Our target is VapC, an archaeal ribonuclease from a family best known as the toxins of toxin-antitoxin systems.

Here is the target sequence: MAIFIDTGLFLALYNAEDAHHQRSKELFKDALTGSLGRIYTSDYVIDEAITIIMVRTKQHNLAAELGKYLIESPRITKLTVDGDVFTEAWRIFQSLNDKFLSFTDCTSLALLEKHRLNQIMSFDHGFDGLTKRIA

And here is our starting design, a minibinder of 81 residues: QEEEIKEKIEELIEDAKEEFAVLGFEIDPFVQKVLNKAAKMNSVEEAKKFFASVVIYAFDLNSADEEEKEEIEKEFEEFLQ

In silico complex, binder last:
Amino acid sequence: MAIFIDTGLFLALYNAEDAHHQRSKELFKDALTGSLGRIYTSDYVIDEAITIIMVRTKQHNLAAELGKYLIESPRITKLTVDGDVFTEAWRIFQSLNDKFLSFTDCTSLALLEKHRLNQIMSFDHGFDGLTKRIA
Amino acid sequence: QEEEIKEKIEELIEDAKEEFAVLGFEIDPFVQKVLNKAAKMNSVEEAKKFFASVVIYAFDLNSADEEEKEEIEKEFEEFLQ
């Protein structure tokens, strides 16, 4: 049993005005108790989360604090988008012309397949029909 | 049985110390209060839920402005009671 957490979940945690803020706290708390199994994310998700917090808040300390947790927490397994995952993500992105999934989202889908993970914690409805979405 | 539960809670406590350091919490009176409360628990599931709540509290503090921090700290002190 395992759960992959996408960028939007972490962004909602870090912004009290986010419409999903309270729900993101409930979901992340459930993940932290181990009830959803091992917590995964990826280097591309971490890159995106740090970058978005930096751009939105213009506060380097906030972006650095989130990044430190995502990179260093022993609770989170960080998967790598290597060359094979990157190539598969590009194929997925090209094939999903009827979805509004980012390239990072496509790397997440490729990682889910490679590591035999079957669910993602995400507020993005674009994952519906492609993998089980916990929200 | 009781000894096995204590060993598991001690493992959770050591894991929590690592995570508190990652979150930017150092050894201080607040962290010690959290660890002391966990050490008195008799349920592994209770301890897991407790530490998950502390991590969420740390996220709230790290992302809060000064006005929000005071309210968050007050609410969490009540939770620790």

The site is mostly helical. The target offers a hydrophobic patch made of Leu13, Tyr14, Phe28, Leu32 and Tyr69, bordered by His21, Lys25, Lys29 and Thr33 on one side and by Lys68, Glu72 and the loop from Ser73 to Arg75 on the other. The binder meets it with helices 1 and 3.

Each step mutates the best design so far, which we will call the parent. All the structures and binding effects are computed, not measured, and they may be mistaken.

We begin in helix 3. Should we mutate the binder's alanine 52 to tyrosine, predicted recognition of the target deteriorates sharply. Ala52 nestles against the target's Lys29 and Leu32, whereas the tyrosine variant cannot be placed reliably on the target. The likely reason is that the helices come close enough here for a methyl group but not for a ring.

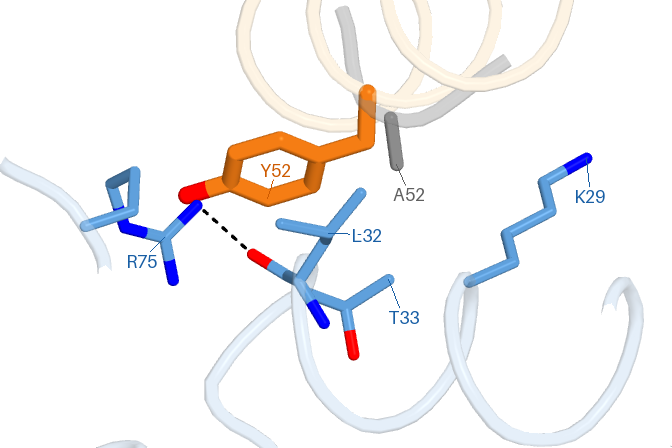
Alanine 52 to tyrosine near the target's Lys29, Leu32, Thr33 and Arg75, with the old side chain in gray, the new one in orange and the target in blue. Throughout, dashed lines are the polar contacts of just the one model drawn; a bond that most other predictions lack is treated as absent in the text.

Next, the phenylalanine 59 to tyrosine variant is predicted to perform worse than the parent. The binder's Phe59 lies among the target's Leu13, Tyr14, Phe28 and Tyr69. Tyrosine loses Phe28, and a new contact between the binder's Ile56 and the target's Leu32 does not compensate. A hydroxyl is probably costly to bury in so greasy a pocket.

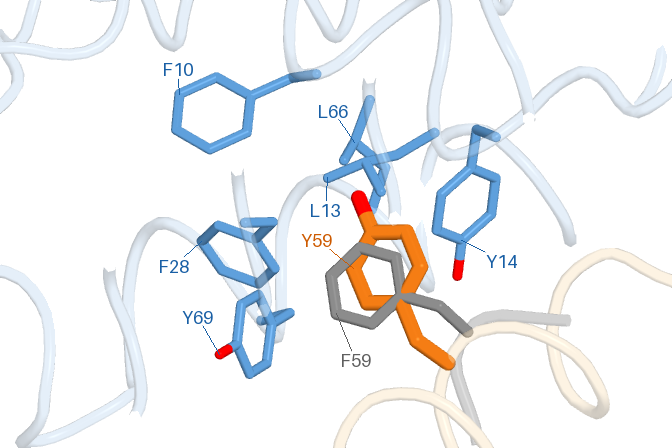
Phenylalanine 59 to tyrosine, with the target's Leu13, Tyr14, Phe28 and Tyr69.

Computed affinity after mutating lysine 49 to tryptophan turns out lower. The binder's Lys49, in helix 3, only grazes the target's Lys29 and Thr33, while tryptophan rests properly against Lys29. So a fuller contact need not mean a better design, though the contacts do not tell us why.

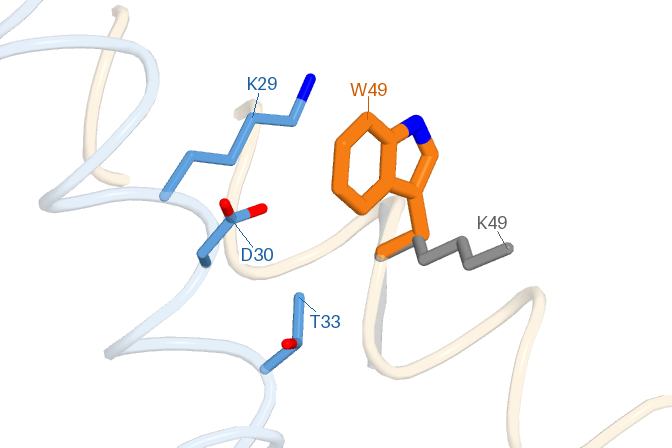
Lysine 49 to tryptophan beside the target's Lys29, Asp30 and Thr33.

For the variant combining alanine 21 to isoleucine with phenylalanine 59 to arginine, the predicted strength of binding shrinks drastically. The binder's Ala21, in helix 1, just brushes the target's Lys68, while Phe59 occupies the hydrophobic pocket. With both changed, no trustworthy arrangement of the complex emerges. A buried charge is the natural suspect, but we cannot separate the two mutations.

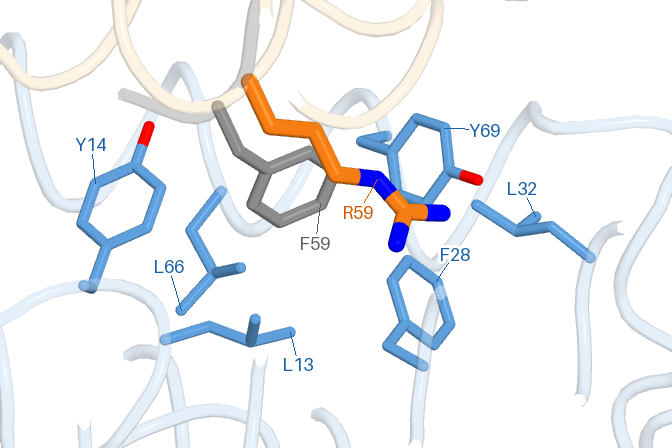
Phenylalanine 59 to arginine, laid onto the parent's pose, near the target's Leu13, Tyr14, Phe28 and Tyr69.

The thing to know about isoleucine 56 to glutamate is that it greatly weakens the modelled interaction. The binder's Ile56 lies against the target's Phe28 and alongside Lys25 and Lys29. With glutamate, the binder's position becomes uncertain. Two lysines might seem to invite an acid, but their stems are hydrocarbon, and that is apparently what this position uses.

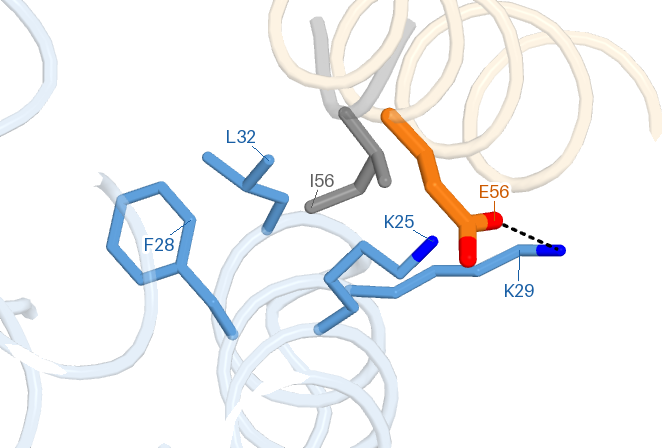
Isoleucine 56 to glutamate among the target's Lys25, Phe28, Lys29 and Leu32.

Should we mutate glutamate 19 to tyrosine together with phenylalanine 59 to arginine, predicted recognition deteriorates severely. In the parent, Glu19 of helix 1 leans on the target's Tyr69, hydrogen-bonds to it and forms a salt bridge with Arg75. The variant has no dependable binding geometry. Arg59 is common to both double mutants so far, which adds to our suspicion without isolating it.

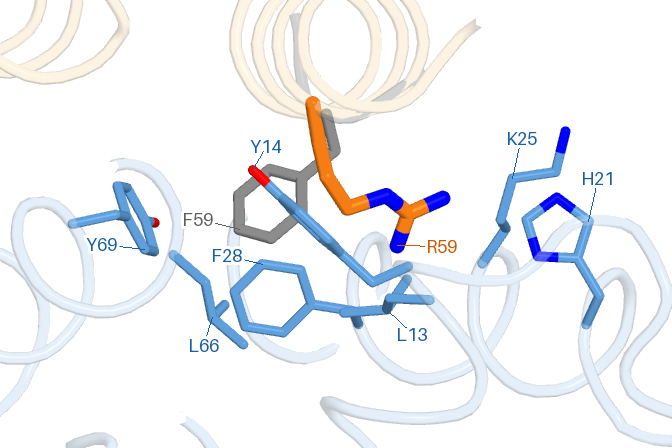
Phenylalanine 59 to arginine in this variant, laid onto the parent's pose, with the target's Leu13, Tyr14, Phe28 and Tyr69.

Against the target, the isoleucine 56 to phenylalanine variant is expected to perform far worse than the parent. The ring keeps the target's Lys25 but loses Phe28 and Lys29, while the binder's Ala52 picks up Thr33. Being hydrophobic is evidently not enough, and the spot seems to need isoleucine's compact shape.

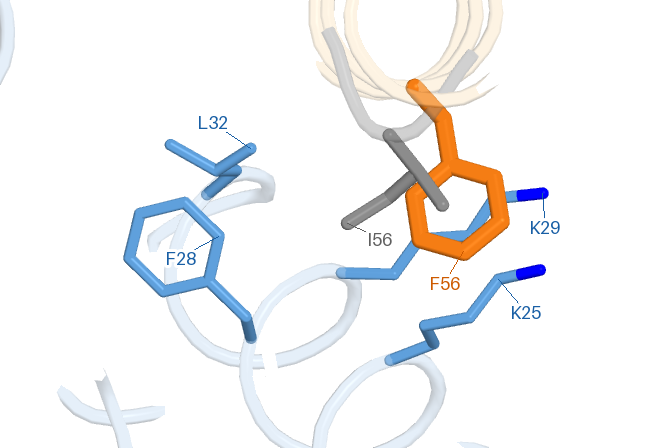
Isoleucine 56 to phenylalanine, with the target's Lys25, Phe28, Lys29 and Leu32.

Predicted affinity following lysine 49 to arginine plus alanine 52 to proline turns out much lower. Arg49 only skims the target's Lys29. Pro52 keeps alanine's partners, Lys29 and Leu32, and adds Thr33, but the binder's Asn62 loses the target's Glu65. Proline lacks the backbone hydrogen that a helix uses, so distortion is plausible, although neither mutation is tested alone.

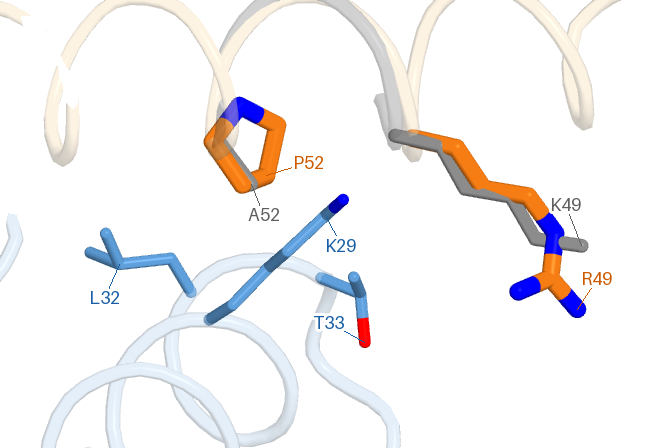
Alanine 52 to proline and lysine 49 to arginine, facing the target's Lys29, Leu32 and Thr33.

For the glutamate 19 to aspartate variant, the computed strength of binding shrinks. The shorter acid keeps the salt bridge with the target's Arg75 and finds a hydrogen bond to Ser73, but gives up Tyr69 entirely. Elsewhere, the binder's Val22 gains the target's Lys68, and Asn62 loses Glu65. This suggests that glutamate's reach matters, beyond its charge.

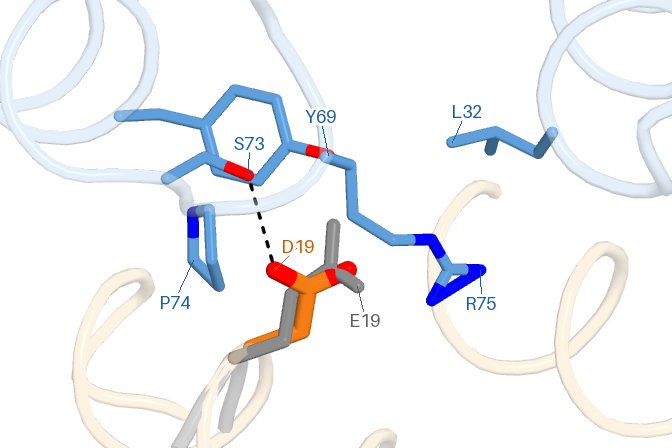
Glutamate 19 to aspartate near the target's Tyr69, Ser73, Pro74 and Arg75.

What we find with isoleucine 56 to proline is that it badly weakens the predicted interaction. Where isoleucine engages the target's Lys25, Phe28 and Lys29, proline leaves us without a credible complex. It probably fills the space poorly and disturbs helix 3 as well.

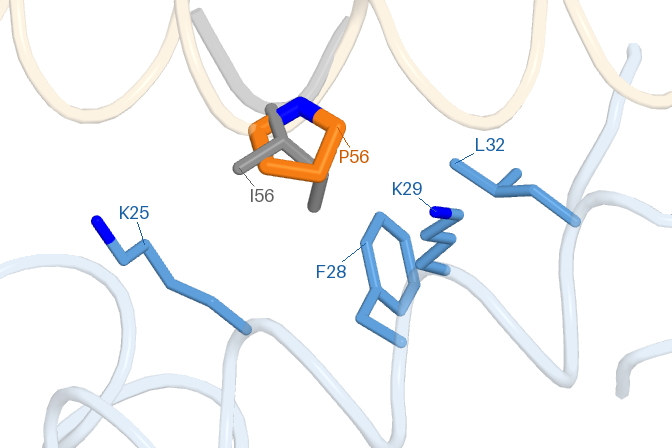
Isoleucine 56 to proline beside the target's Lys25, Phe28, Lys29 and Leu32.

Should we mutate glutamate 18 to valine, predicted recognition continues essentially unaltered. The binder's Glu18, in helix 1, hardly reaches the target's Pro74. Valine sits more firmly against it, but this peripheral contact seems to count for little. Our parent is still the starting design.

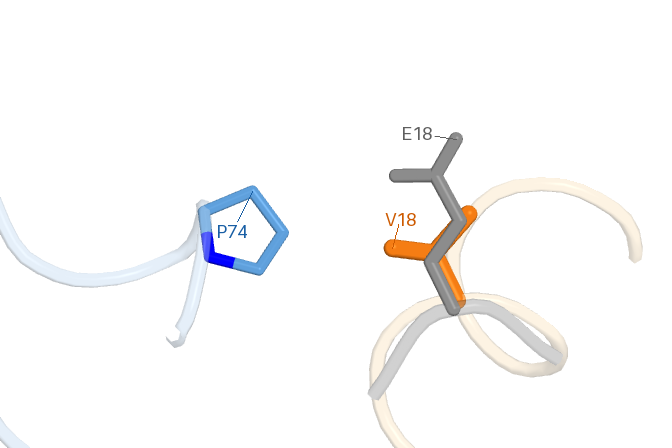
Glutamate 18 to valine next to the target's Pro74.

The glutamate 18 to proline variant is predicted to perform better than the parent. Proline trades the faint touch on the target's Pro74 for no lasting contact at all. The gains lie elsewhere, as the binder's Val22 meets the target's Lys68 and its Val55 meets Tyr69. Since valine at 18 brings no benefit, proline may act through the backbone, adjusting how helix 1 sits. We carry it forward.

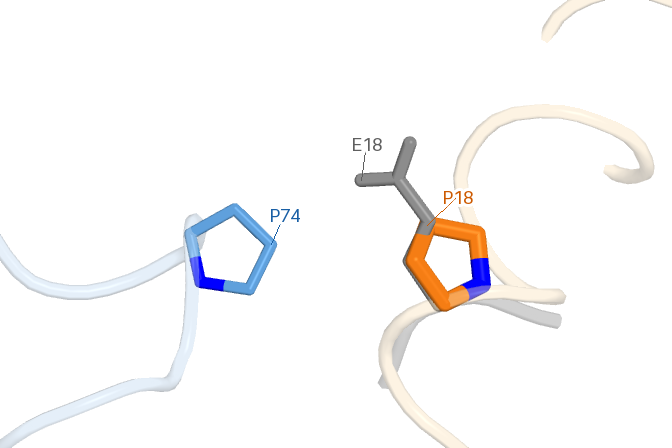
Glutamate 18 to proline next to the target's Pro74.

Modelled affinity following leucine 23 to alanine turns out about the same. The binder's Leu23, in helix 1, rests on the target's Tyr69, which alanine scarcely reaches. Meanwhile, the binder's Pro18 meets Pro74, and Glu19 exchanges its Arg75 salt bridge for a hydrogen bond to Ser73. Leucine's bulk looks dispensable here, but with no gain the parent stays.

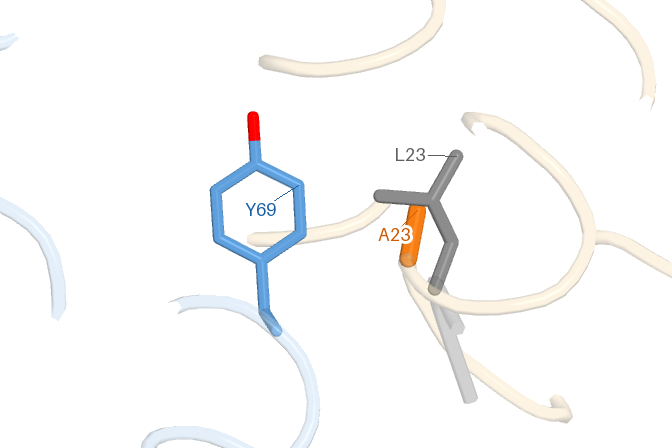
Leucine 23 to alanine opposite the target's Tyr69.

For the lysine 48 to arginine variant, the predicted strength of binding persists. In helix 3, the binder's slight brush with the target's Thr33 becomes a fuller contact. The charge is conserved and the position is at the rim, which may be why so little changes. We keep lysine.

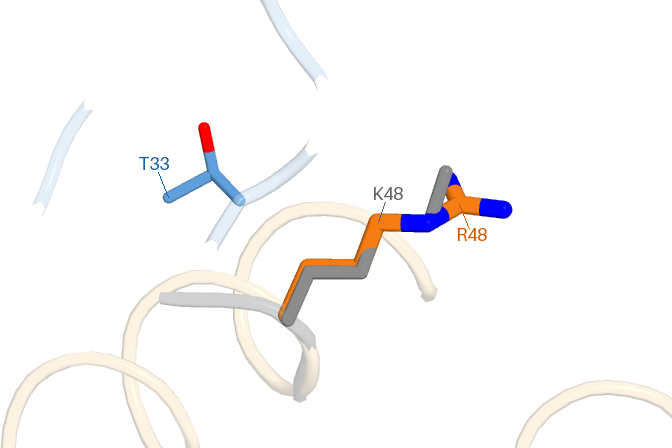
Lysine 48 to arginine beside the target's Thr33.

The thing to know about phenylalanine 59 to isoleucine is that it strengthens the predicted interaction. Isoleucine keeps the target's Leu13, Tyr14, Phe28 and Tyr69. Around it, the binder's Glu19 swaps the Arg75 salt bridge for a hydrogen bond to Ser73, Val22 replaces its packing against Lys68 with a backbone hydrogen bond, and Val55 leaves Tyr69. A smaller, wholly nonpolar side chain may let the binder seat better, which fits the poorer results with tyrosine and arginine. This variant becomes the parent.

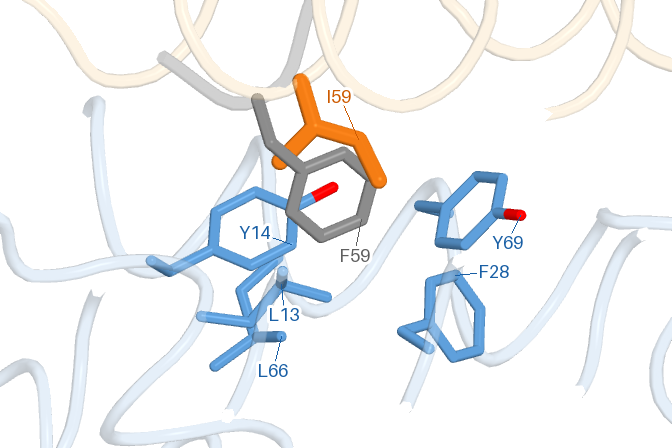
Phenylalanine 59 to isoleucine among the target's Leu13, Tyr14, Phe28, Leu66 and Tyr69.

Should we combine the binder's alanine 16 to phenylalanine with serine 63 to arginine, predicted recognition improves. Ala16, in helix 1, has no stable partner, whereas Phe16 lies against the target's Arg75, a pairing that suits an aromatic ring. In helix 3, Arg63 retains serine's contact with the target's Tyr14 and extends to His21, touching it and forming a hydrogen bond, despite approaching the positive Lys25. The binder's Asp60 also settles against Lys25, while Val22 loses Ser73. Either mutation or both could be responsible, and both go forward.

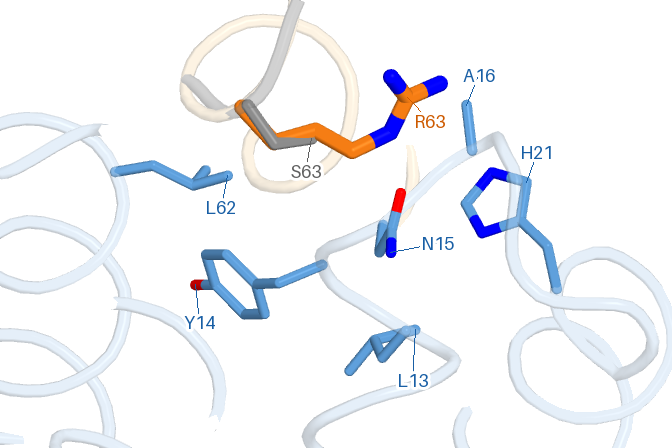
Serine 63 to arginine, with the target's Leu13, Tyr14, Asn15, Ala16, His21 and Leu62.

Against the target, the leucine 23 to asparagine variant is expected to perform far worse than the parent. Asparagine still touches the target's Tyr69, and the binder's Arg63 even moves clear of Lys25, so the contacts do not explain the drop. Since alanine was tolerated in an earlier parent, polarity or asparagine's poor fit to helices is a likelier cause than size.

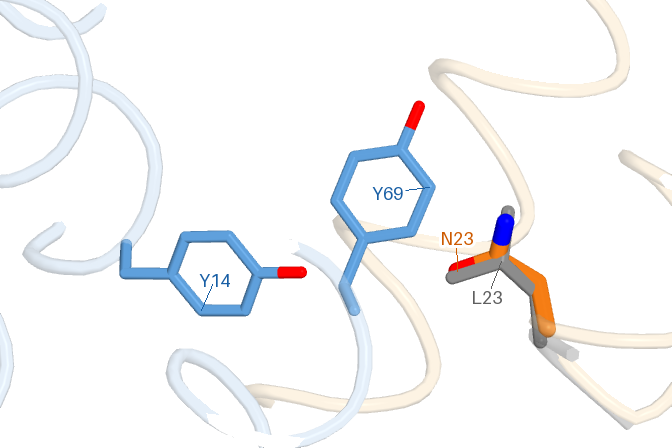
Leucine 23 to asparagine near the target's Tyr14 and Tyr69.

Predicted affinity following glutamate 19 to tyrosine, this time on its own, turns out lower. Tyrosine keeps glutamate's hydrogen bonds to the target's Tyr69 and Ser73, stays against Arg75 and adds Pro74. But the binder's Phe16 loses Arg75, Val22 loses Tyr69 and Lys48 loses Thr33, despite new contacts for Ala21, Val22 and Val55. The ring may displace its neighbours, so glutamate seems the right length, with aspartate too short and tyrosine too bulky.

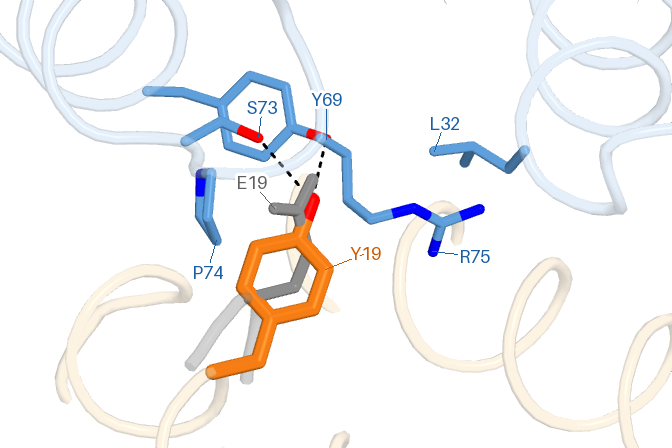
Glutamate 19 to tyrosine, with the target's Tyr69, Ser73, Pro74 and Arg75.

The best design overall therefore carries alanine 16 to phenylalanine, glutamate 18 to proline, phenylalanine 59 to isoleucine and serine 63 to arginine. It is predicted to bind far better than the starting design, with a confidently modelled interface.

Its sequence is: QEEEIKEKIEELIEDFKPEFAVLGFEIDPFVQKVLNKAAKMNSVEEAKKFFASVVIYAIDLNRADEEEKEEIEKEFEEFLQ

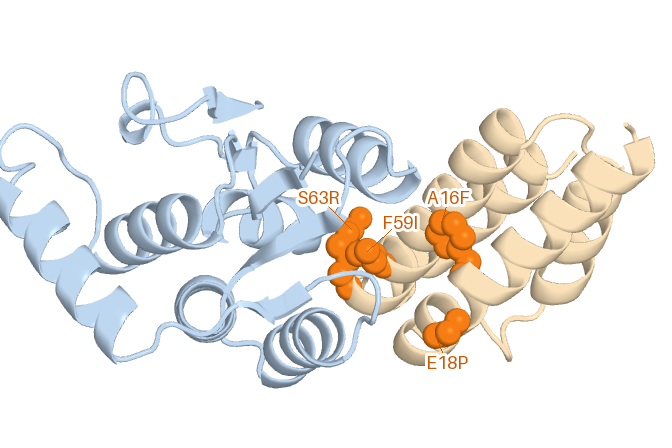
The whole final complex, with the target in pale blue, the binder in pale orange and the side chains that differ from the start as orange spheres.

So what does this target want? At the centre, the predictions favor compact hydrophobic side chains on the binder's helix 3: isoleucine at 59 for the pocket of Leu13, Tyr14, Phe28 and Tyr69, isoleucine at 56 against Phe28, Leu32 and the lysine stems, and a small alanine at 52. On helix 1, they favor glutamate at 19 to reach the target's Tyr69 and Ser73, proline at 18, and leucine or alanine at 23.

At the edges, they favor the binder's Phe16 and Arg63, tested only as a pair, facing the target's Arg75 and His21. The final model also has salt bridges from the binder's Asp15 to Arg75 and from Asp60 to Lys25, though neither acid is mutated here.

The predictions argue against polar or charged groups at binder positions 56 and 59, aromatic rings at 19, 49, 52 and 56, proline within this face of helix 3, a shorter acid at 19 and asparagine at 23. They reward a close fit at the centre more reliably than extra contact at the rim.